User: The target is a Pseudomonas AraC effector-binding domain-containing protein, possibly just one domain of it: MHDVKETHVAVFRVSGLKVRTRNTDESAPGRGKIGPMWGQFFGEGMYEKIPGKQVGSPVYGVYSAYESDADGLFDVSAAVATDGPAPGFESQVIQAGAYRVFEARGAMREAIIQTWQQIWSCFQQPGAPARAYATDFEAYVGDDLVLIHIGLLQEAAGVSRSSN

The starting binder is an antibody Fv: VH: QVQLVQSGAEVKKPGASVKVSCKASGYTFFYYALNWVRQAPGQGLEWMGWISSMFDLPNYAQKVQGRVTMTADTSTSTAYMDLRSLRSDDTAVYYCARPLPSKDDGFIDVWGQGTTVTVSS VL: DIVMTQTPLSLSVTPGQPASISCKSSQSLVYSGLYNYLYWYLQKPGQPPQLLIYKASTRVSGVPDRFSGSGSGTDFTLKISRVEAEDVGIYYCMQLLNENPTFGQGTKVEIK

Here is the predicted structure of the unmutated complex.
């Protein structure tokens, strides 16, 4: 069973590699940046080379700086949790707030792809909460489990909601 | 306990293939590329390539490019190295390794016990 | 590829005497201005390599303090202050700066 849960995430910092890309470039032969970024992350041993990495940190895949949710530019990071800025690496802060958490379990690449498809479908349903589009992140917590956190927009109390 | 355990010794004829397995335990296999290193008798250590389980996309040493396939399975924490078109100069001990010390387990590097591959006519 | 050159390739040492092994790289091993990604291994007869020194100068826990690593950039040295019988084997330097790790040729250390 693929559980969907909501949780509060406190602010924390990650540091690592970051690229700015769009989906059309990632689909084009020779133009993708995400694959080479992850190749560098693992090939250079960055899990252990990033200064100030917290012991036992998951590997994080972070999506941020959305220009648009469908056709625009966004940032993708391969990172670990760090106590402060890491010299020589790109640091950023995971936005505190409510997140909907999706489990991607099993063979890593296939599970992640299927879970993202579930995520997109879930947020298209009537009555789905609005996404914040601040930071979304994958926490690689084991060899067969990724927790994909989707940031939710929170409405101020006592203010009429702009629906849709 | 952190360890890498390799499959047993192989004797092959020139032109055959060999597939060596390497099973990891005691650490998160996904976080690290797994490296393959070989050592011919009386010779030094020669890096052959690494595989990242995230991409199932290896990086191979040029000397073995075209003859080697490296794969990984995160669900079993196992890596594989398949070397084809074997020649007598492929006779070596083959090691899998996570050579970078890990902060998470007290700065331990990890090498498999080695797999002896003998290629003889 | 980064070429790693060890000298000497062989040492014969009187027990209790010092030994020194040089490792030179074809380019700087400093990553992000912080650490030298240079590693020293000992391979005892019939065993896999085992790590002695990481990041040029840091001993692995349990490695005797007679082993010390030094150097920066492209020039590195492993010293054994007093060689003991258990120190016999082949010493390798290795770089892990980039995607393609490479090894020195090895230095065989023997007791006279």
């Amino acid at each position: 069973m693929h559980d969907v849960k909501e949780t509060h995430v406190a602010v924390f910092r990650v540091s690592g590699l970051k690229v700015r890309t769009r989906n059309t470039d990632e689909s084009a032969p020779g133009r993708g940046k995400i694959g080479p970024m992850w190749g560098q992350f693992f090939g250079e041993g960055m899990y252990e080379k990033i200064p100030g990495k917290q012991v036992g940190s998951p590997v994080y895949g972070v999506y941020s700086a959305y220009e648009s949710d469908a056709d625009g530019l966004f940032d993708v990071s391969a990172a670990v949790a760090t106590d402060g800025p890491a010299p020589g690496f790109e640091s950023q802060v995971i936005q505190a707030g409510a997140y909907r958490v999706f489990e991607a379990r099993g063979a890593m690449r296939e599970a992640i792809i299927q879970t993202w498809q579930q995520i997109w479908s879930c947020f298209q349903q009537p009555g789905a909460p609005a996404r914040a589009y601040a930071t979304d992140f994958e926490a690689y917590v084991g060899d067969d489990l990724v927790l994909i956190h989707i940031g939710l927009l929170q409405e101020a109390a006592g203010v009429s909601r702009s629906s849709n | 306990q952190v360890q890498l355990v390799q499959s047993g010794a192989e004797v092959k004829k020139p032109g055959a293939s060999v597939k060596v397995s390497c099973k990891a335990s005691g650490y998160t296999f996904f976080y690290y590329a797994l490296n393959w290193v070989r050592q011919a008798p009386g010779q030094g250590l020669e890096w052959m390539g690494w595989i990242s389980s995230m991409f199932d996309l290896p990086n191979y040493a040029q000397k073995v490019q075209g003859r080697v396939t490296m794969t990984a399975d995160t669900s079993t924490s196992t890596a594989y190295m398949d070397l084809r078109s074997l020649r007598s100069d492929d006779t070596a001990v083959y090691y899998c390794a996570r050579p970078l010390p890990s902060k998470d387990d007290g700065f331990i590097d990890v090498w498999g016990q080695g797999t002896t591959v003998t290629v003889s006519s | 590829d980064i070429v790693m050159t060890q000298t000497p390739l062989s040492l014969s040492v009187t027990p209790g005497q010092p030994a020194s092994i040089s490792c030179k790289s074809s380019q700087s091993l400093v990553y992000s201005g912080l650490y030298n990604y240079l590693y020293w291994y000992l391979q005892k007869p019939g065993q896999p390599p085992q790590l002695l020194i990481y990041k040029a100068s840091t001993r692995v826990s349990g490695v005797p303090d007679r082993f010390s690593g030094s150097g920066s950039g492209t020039d590195f040295t492993l010293k054994i202050s007093r060689v003991e019988a258990e120190d016999v084997g082949i010493y390798y330097c290795m770089q892990l700066l980039n995607e393609n790790p490479t090894f020195g040729q090895g230095t065989k250390v023997e007791i006279k």

Where do they meet?

Model: All structures and outcomes here are model predictions, not experimental findings. VH sits against a helical stretch from Trp38 to Glu48, the loop from Lys53 to Val59, and the region from Tyr140 to Asp143. VL lies alongside, around Glu44, Lys49 and Phe89. Antibody residues carry a VH or VL label and are numbered sequentially along each chain; unlabelled residues are the target's.

User: What does VH F30I do?

Model: VH Phe30, in CDR-H1, rests against Phe42, Met108, Tyr140 and Asp143, and its backbone hydrogen-bonds to Asp143. The variant is predicted to bind much more tightly and becomes the template, the design on which further mutations are made. VH Ile30 keeps all those contacts except Phe42, while VH Met54 gains Val59 and VH Phe55 gains Tyr140. A smaller hydrophobic side chain may let CDR-H2 settle closer.

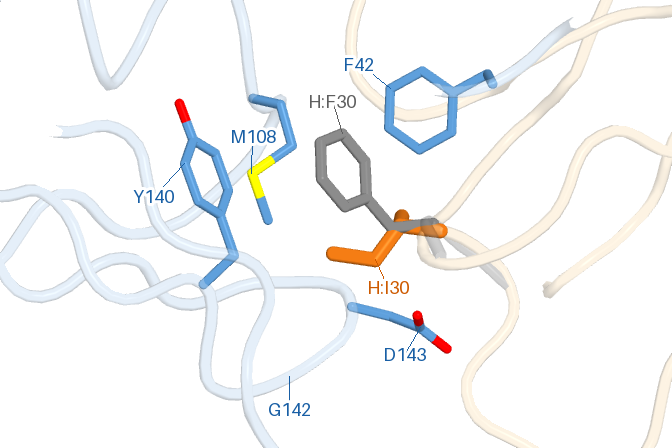
VH F30I near Phe42, Met108, Tyr140 and Asp143, with the old side chain gray, the new one orange and target residues blue. These views use one predicted model apiece and draw its polar contacts as dashes; only those that persist from model to model count as bonds in the text.

User: What about VH M54N?

Model: VH Met54, in CDR-H2, lies against Phe42, Val59 and Tyr140. Asparagine is predicted to destabilize the complex greatly, so the template stands. No reliable pose emerges, but a short, polar amide probably suits this hydrophobic patch poorly.

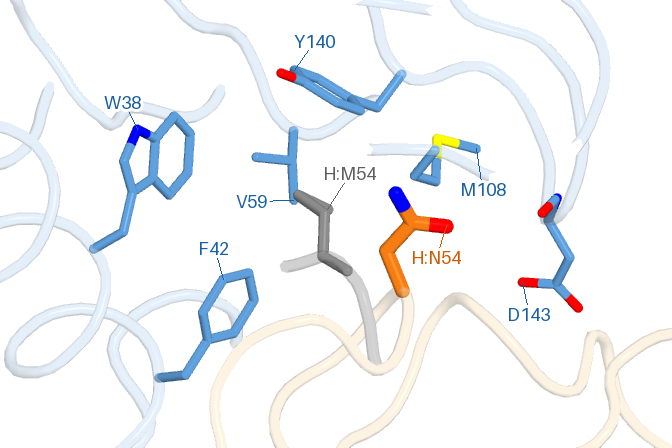
VH M54N overlaid on the template's pose, near Phe42, Val59 and Tyr140.

User: And VL E99Q?

Model: VL Glu99, in CDR-L3, touches Gly43 and sits near the similarly charged Glu44. Predicted binding is essentially unchanged, and the mutation is not kept. VL Gln99 touches Gln40 and Gly43 and removes the charge, which suggests that the repulsion costs little.

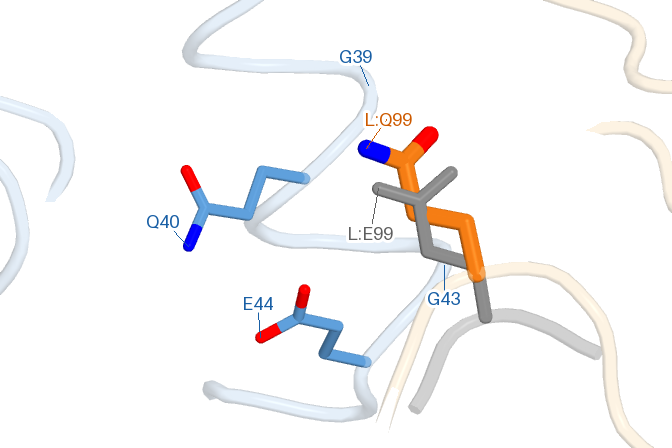
VL E99Q beside Gln40, Gly43 and Glu44.

User: How do VH F29Q, Y31F and L57T fare together?

Model: In CDR-H1, the VH Phe29 backbone hydrogen-bonds to Asp143, while VH Tyr31 nestles among Tyr47, Pro58, Val59 and Tyr140 and hydrogen-bonds to the Tyr140 backbone. VH Leu57, in CDR-H2, touches Trp38. This variant is predicted to bind far more weakly and is dropped. Its pose is uncertain. Losing the tyrosine hydroxyl may matter, but the three effects cannot be separated.

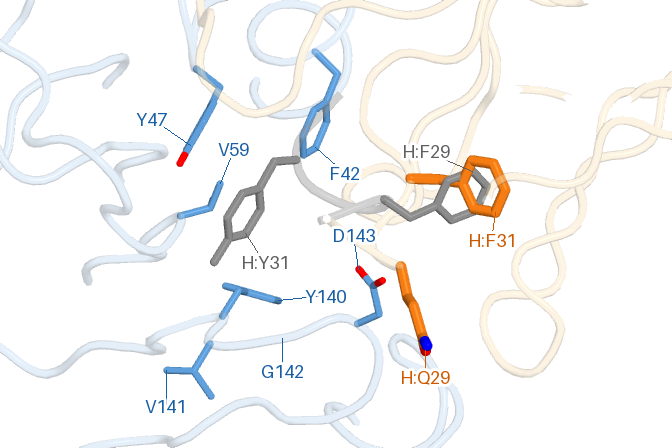
VH Y31F and F29Q overlaid on the template's pose, near Tyr47, Tyr140 and Asp143.

User: What happens with VL S32K, Y37R and L97I?

Model: In CDR-L1, VL Ser32 grazes Pro87 and Gly88, and VL Tyr37 leans on Lys49. The VL Leu97 backbone, in CDR-L3, hydrogen-bonds to that lysine. The combination is predicted to destabilize the complex severely, leaving the template unchanged. VL Lys32 meets Gly88 and Phe89, VL Arg37 hydrogen-bonds to the Glu44 backbone, and VL Ile97 only brushes Glu44. Both Lys49 contacts disappear, perhaps partly because arginine is a poor neighbour for lysine.

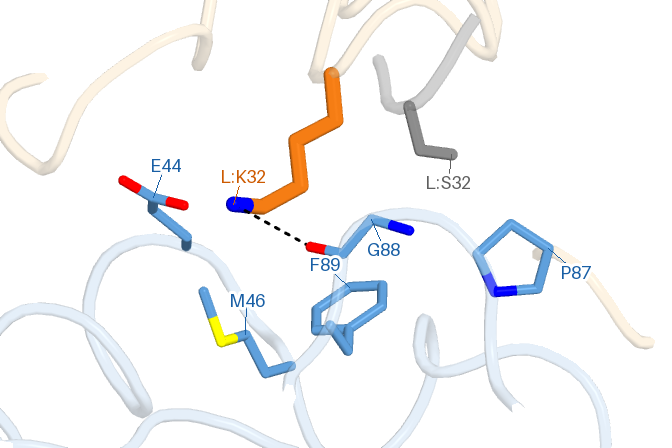
VL S32K beside Pro87, Gly88 and Phe89.

User: What about VH Y32H with VL Y37F and E99Q?

Model: VH Tyr32, in CDR-H1, contacts Tyr47; VL Tyr37 contacts Lys49; VL Glu99 contacts Gly43. The variant is predicted to bind more tightly, and all three mutations join VH F30I in the template. VH His32 keeps Tyr47 and adds packing and a hydrogen bond with Glu48, although CDR-H3 loses two hydrogen bonds to that glutamate. VL Phe37 keeps Lys49, and VL Gln99 adds Gln40. Since VL E99Q alone is neutral, one or both of the others probably contribute.

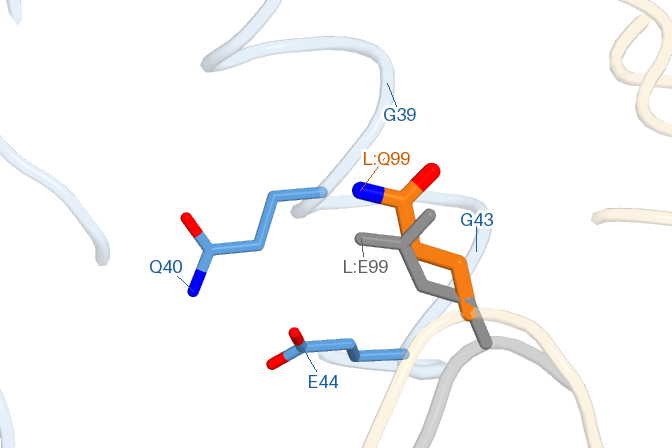
VL E99Q with Gly39, Gln40, Gly43 and Glu44.

User: And VH P101K?

Model: VH Pro101, in CDR-H3, makes only glancing contact with Glu48. With lysine there, the antibody is predicted to bind much more weakly, so proline stays. VH Lys101 finds no stable partner, VH Leu100 loses Lys49, and VH Lys103 loses its hydrogen bond to the Lys53 backbone. Proline's rigid ring may hold the loop in a shape that positions its neighbours.

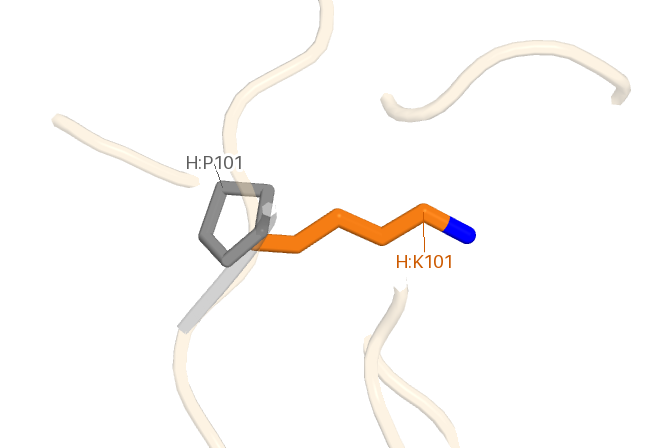
VH P101K, with no target residue near enough to be drawn.

User: What does VH W50R do?

Model: VH Trp50, in CDR-H2, covers Gly39 and Gly43. The mutation is predicted to destabilize the complex and is not retained. VH Arg50 reaches only Gly43. Glycines leave the helix backbone exposed, and a broad, flat ring probably covers it better than a flexible, charged chain.

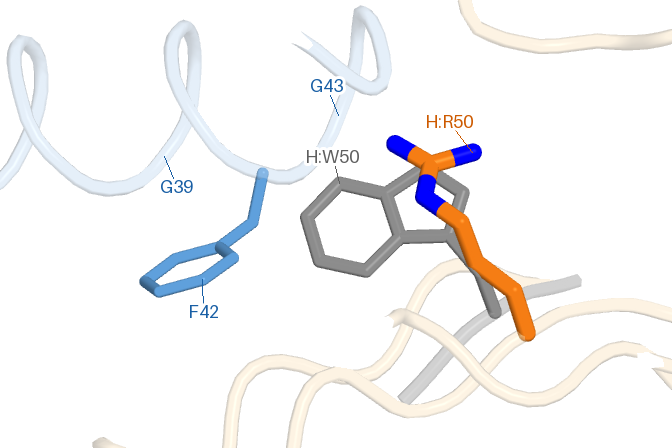
VH W50R beside Gly39, Phe42 and Gly43.

User: How about VH H32Y and L100G with VL Q99E?

Model: VH His32 engages Tyr47 and Glu48, VH Leu100 in CDR-H3 lies along Glu48 and Lys49, and VL Gln99 touches Gln40 and Gly43. This set is predicted to bind far more weakly, and the template holds. VH Tyr32 preserves the histidine's contacts, VL Glu99 loses Gln40, and VH Gly100 scarcely reaches Glu48. Two mutations merely restore starting residues, so lost packing and added flexibility from glycine are plausible causes, though not isolated here.

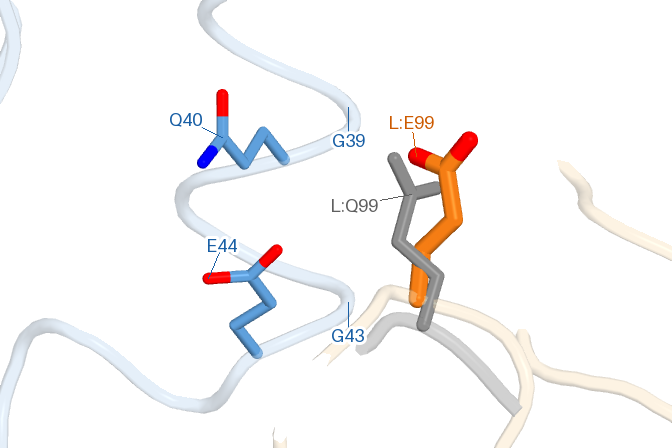
VL Q99E beside Gln40, Gly43 and Glu44.

User: And VH H32Y and P101A with VL F37Y?

Model: VH His32 contacts Tyr47 and Glu48, VH Pro101 skims Glu48, and VL Phe37 rests on Lys49. Together the mutations are predicted to destabilize the complex greatly, and none is kept. Each new residue makes its predecessor's contacts, so those do not explain the result. Nearby, VH Leu100 loses Lys49 and VH Lys103 loses Val55, again consistent with proline shaping CDR-H3.

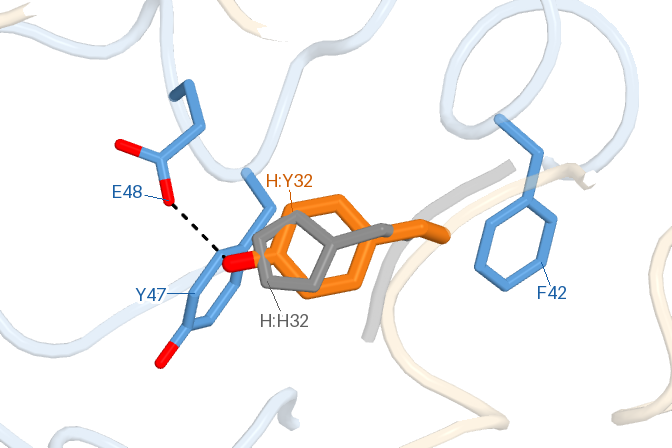
VH H32Y beside Phe42, Tyr47 and Glu48.

User: What of VH P101Q with VL S32A and F37Y?

Model: VH Pro101 grazes Glu48, VL Ser32 now hydrogen-bonds to the Gly88 backbone, and VL Phe37 meets Lys49. The variant is predicted to bind much more weakly and is set aside. VH Gln101 and VL Tyr37 keep the old contacts, but VL Ala32 lacks serine's hydroxyl and loses the bond. VH Leu100 and VH Lys103 again shed contacts, so both CDR-L1 and CDR-H3 may contribute.

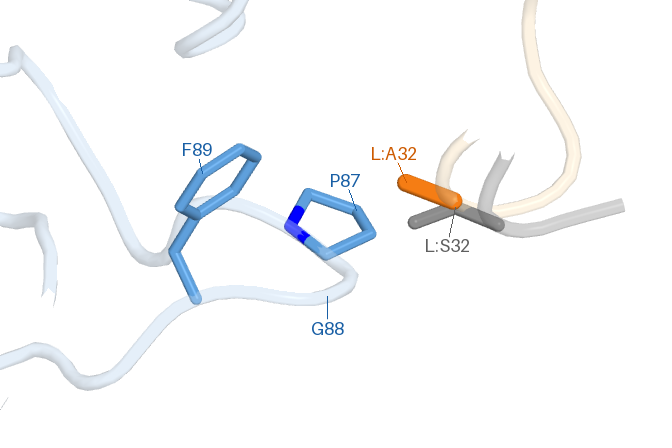
VL S32A near Pro87, Gly88 and Phe89, with the template overlaid on the variant's pose.

User: What happens with VH F29N and H32V plus VL Q99L?

Model: VH Phe29 bonds through its backbone to Asp143, VH His32 hydrogen-bonds to Glu48, and VL Gln99 touches Gln40 and Gly43. These changes are predicted to destabilize the complex severely, so the template remains. The variant cannot be placed with confidence. Valine's side chain cannot hydrogen-bond to Glu48, but that is only one possible cause.

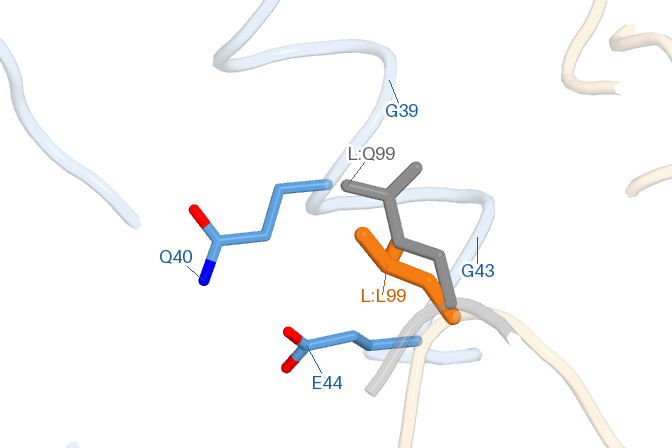
VL Q99L beside Gln40, Gly43 and Glu44.

User: How do VH M54L and D104Y fare with VL N98Q?

Model: VH Met54 contacts Phe42, Val59 and Tyr140. VH Asp104, in CDR-H3, forms a salt bridge with Lys53 and hydrogen-bonds to Tyr47 and the Gly56 backbone. VL Asn98, in CDR-L3, brushes Gly43 and Glu44. The resulting antibody is predicted to bind far more weakly and is dropped. VH Leu54 still finds hydrophobic partners in Trp38, Phe42, Met108 and Tyr140, and VL Gln98 remains peripheral, but VH Tyr104 has no lasting contact. Losing the aspartate's polar network is a likely contributor.

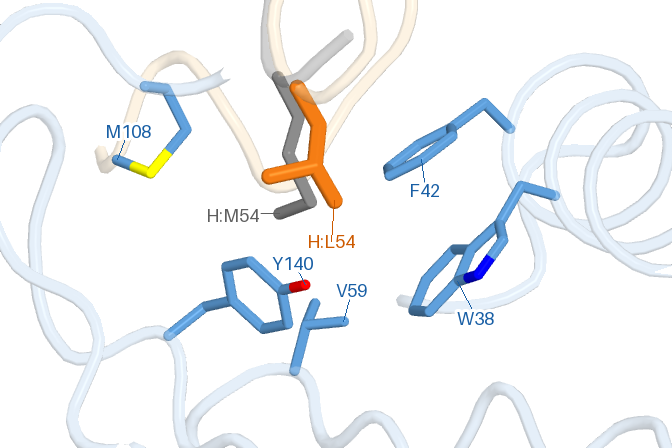
VH M54L among Trp38, Phe42, Val59, Met108 and Tyr140.

User: And VH Y31M and D104Y with VL F37Y?

Model: VH Tyr31 sits among Tyr47, Pro58, Val59 and Tyr140, VH Asp104 links Tyr47, Lys53 and Gly56, and VL Phe37 touches Lys49. The trio is predicted to destabilize the complex greatly and is not adopted. There is no dependable pose to inspect, though replacing two well-connected residues at once could plausibly account for it.

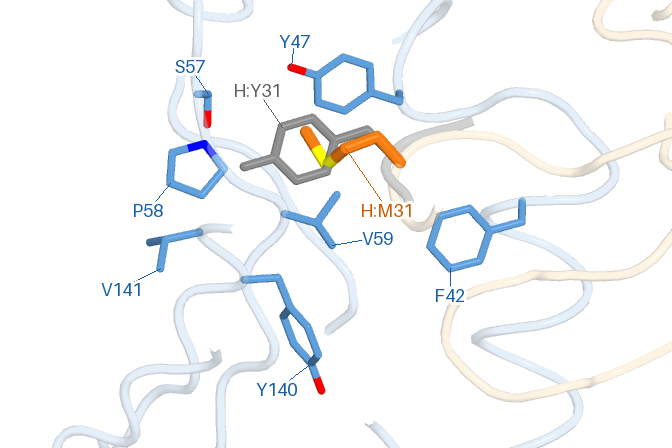
VH Y31M among Tyr47, Pro58, Val59 and Tyr140.

User: What about VH Y31V and K103E with VL Q99N?

Model: VH Tyr31 combines ring packing with its bond to the Tyr140 backbone. VH Lys103 lies against Lys53 and Val55 and hydrogen-bonds to the Lys53 backbone, while VL Gln99 meets Gln40 and Gly43. This variant is predicted to bind much more weakly, so the template stands. VH Val31 retains only Tyr47 and Val59. VH Glu103 keeps Val55 but trades Lys53 for a backbone hydrogen bond to Glu48, and VL Asn99 loses Gln40. Shorter side chains and an added negative charge near Glu48 may share the blame.

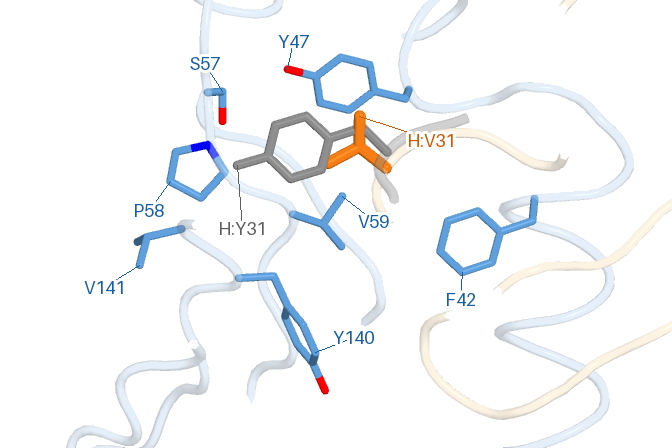
VH Y31V among Tyr47, Pro58, Val59 and Tyr140.

User: Which design comes out best overall?

Model: The template carrying VH F30I and Y32H with VL Y37F and E99Q, which is predicted to bind much more tightly than the starting antibody. Its sequence is: VH: QVQLVQSGAEVKKPGASVKVSCKASGYTFIYHALNWVRQAPGQGLEWMGWISSMFDLPNYAQKVQGRVTMTADTSTSTAYMDLRSLRSDDTAVYYCARPLPSKDDGFIDVWGQGTTVTVSS VL: DIVMTQTPLSLSVTPGQPASISCKSSQSLVYSGLYNFLYWYLQKPGQPPQLLIYKASTRVSGVPDRFSGSGSGTDFTLKISRVEAEDVGIYYCMQLLNQNPTFGQGTKVEIK

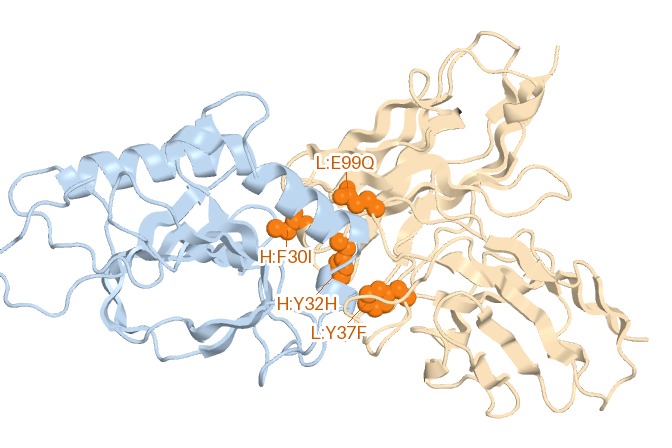
The final complex, with the target pale blue, the binder pale orange and side chains that differ from the start as orange spheres.

User: What does this target want from a binder?

Model: Around Phe42, Val59 and Tyr140, the predictions favor well-fitted hydrophobic side chains: isoleucine over phenylalanine at VH 30, and methionine over asparagine at VH 54. They also favor the flat VH Trp50 over Gly39 and Gly43, and VH Pro101, which probably shapes CDR-H3. Single mutations support each of these.

Combined mutations give less direct support for the rest: VH Tyr31 for packing and a hydrogen bond, VH Asp104 for its salt bridge and polar network, and VH Leu100 and VH Lys103 along the stretch from Glu48 to Val55. The best design also offers Glu48 a hydrogen-bonding ring at VH 32, and Lys49 an uncharged aromatic ring at VL 37. VL 99 accepts glutamate or glutamine about equally when changed alone.

The predictions argue against a small polar residue in the hydrophobic patch, arginine over the glycines, and replacing the CDR-H3 proline simply because it makes so little contact with the target.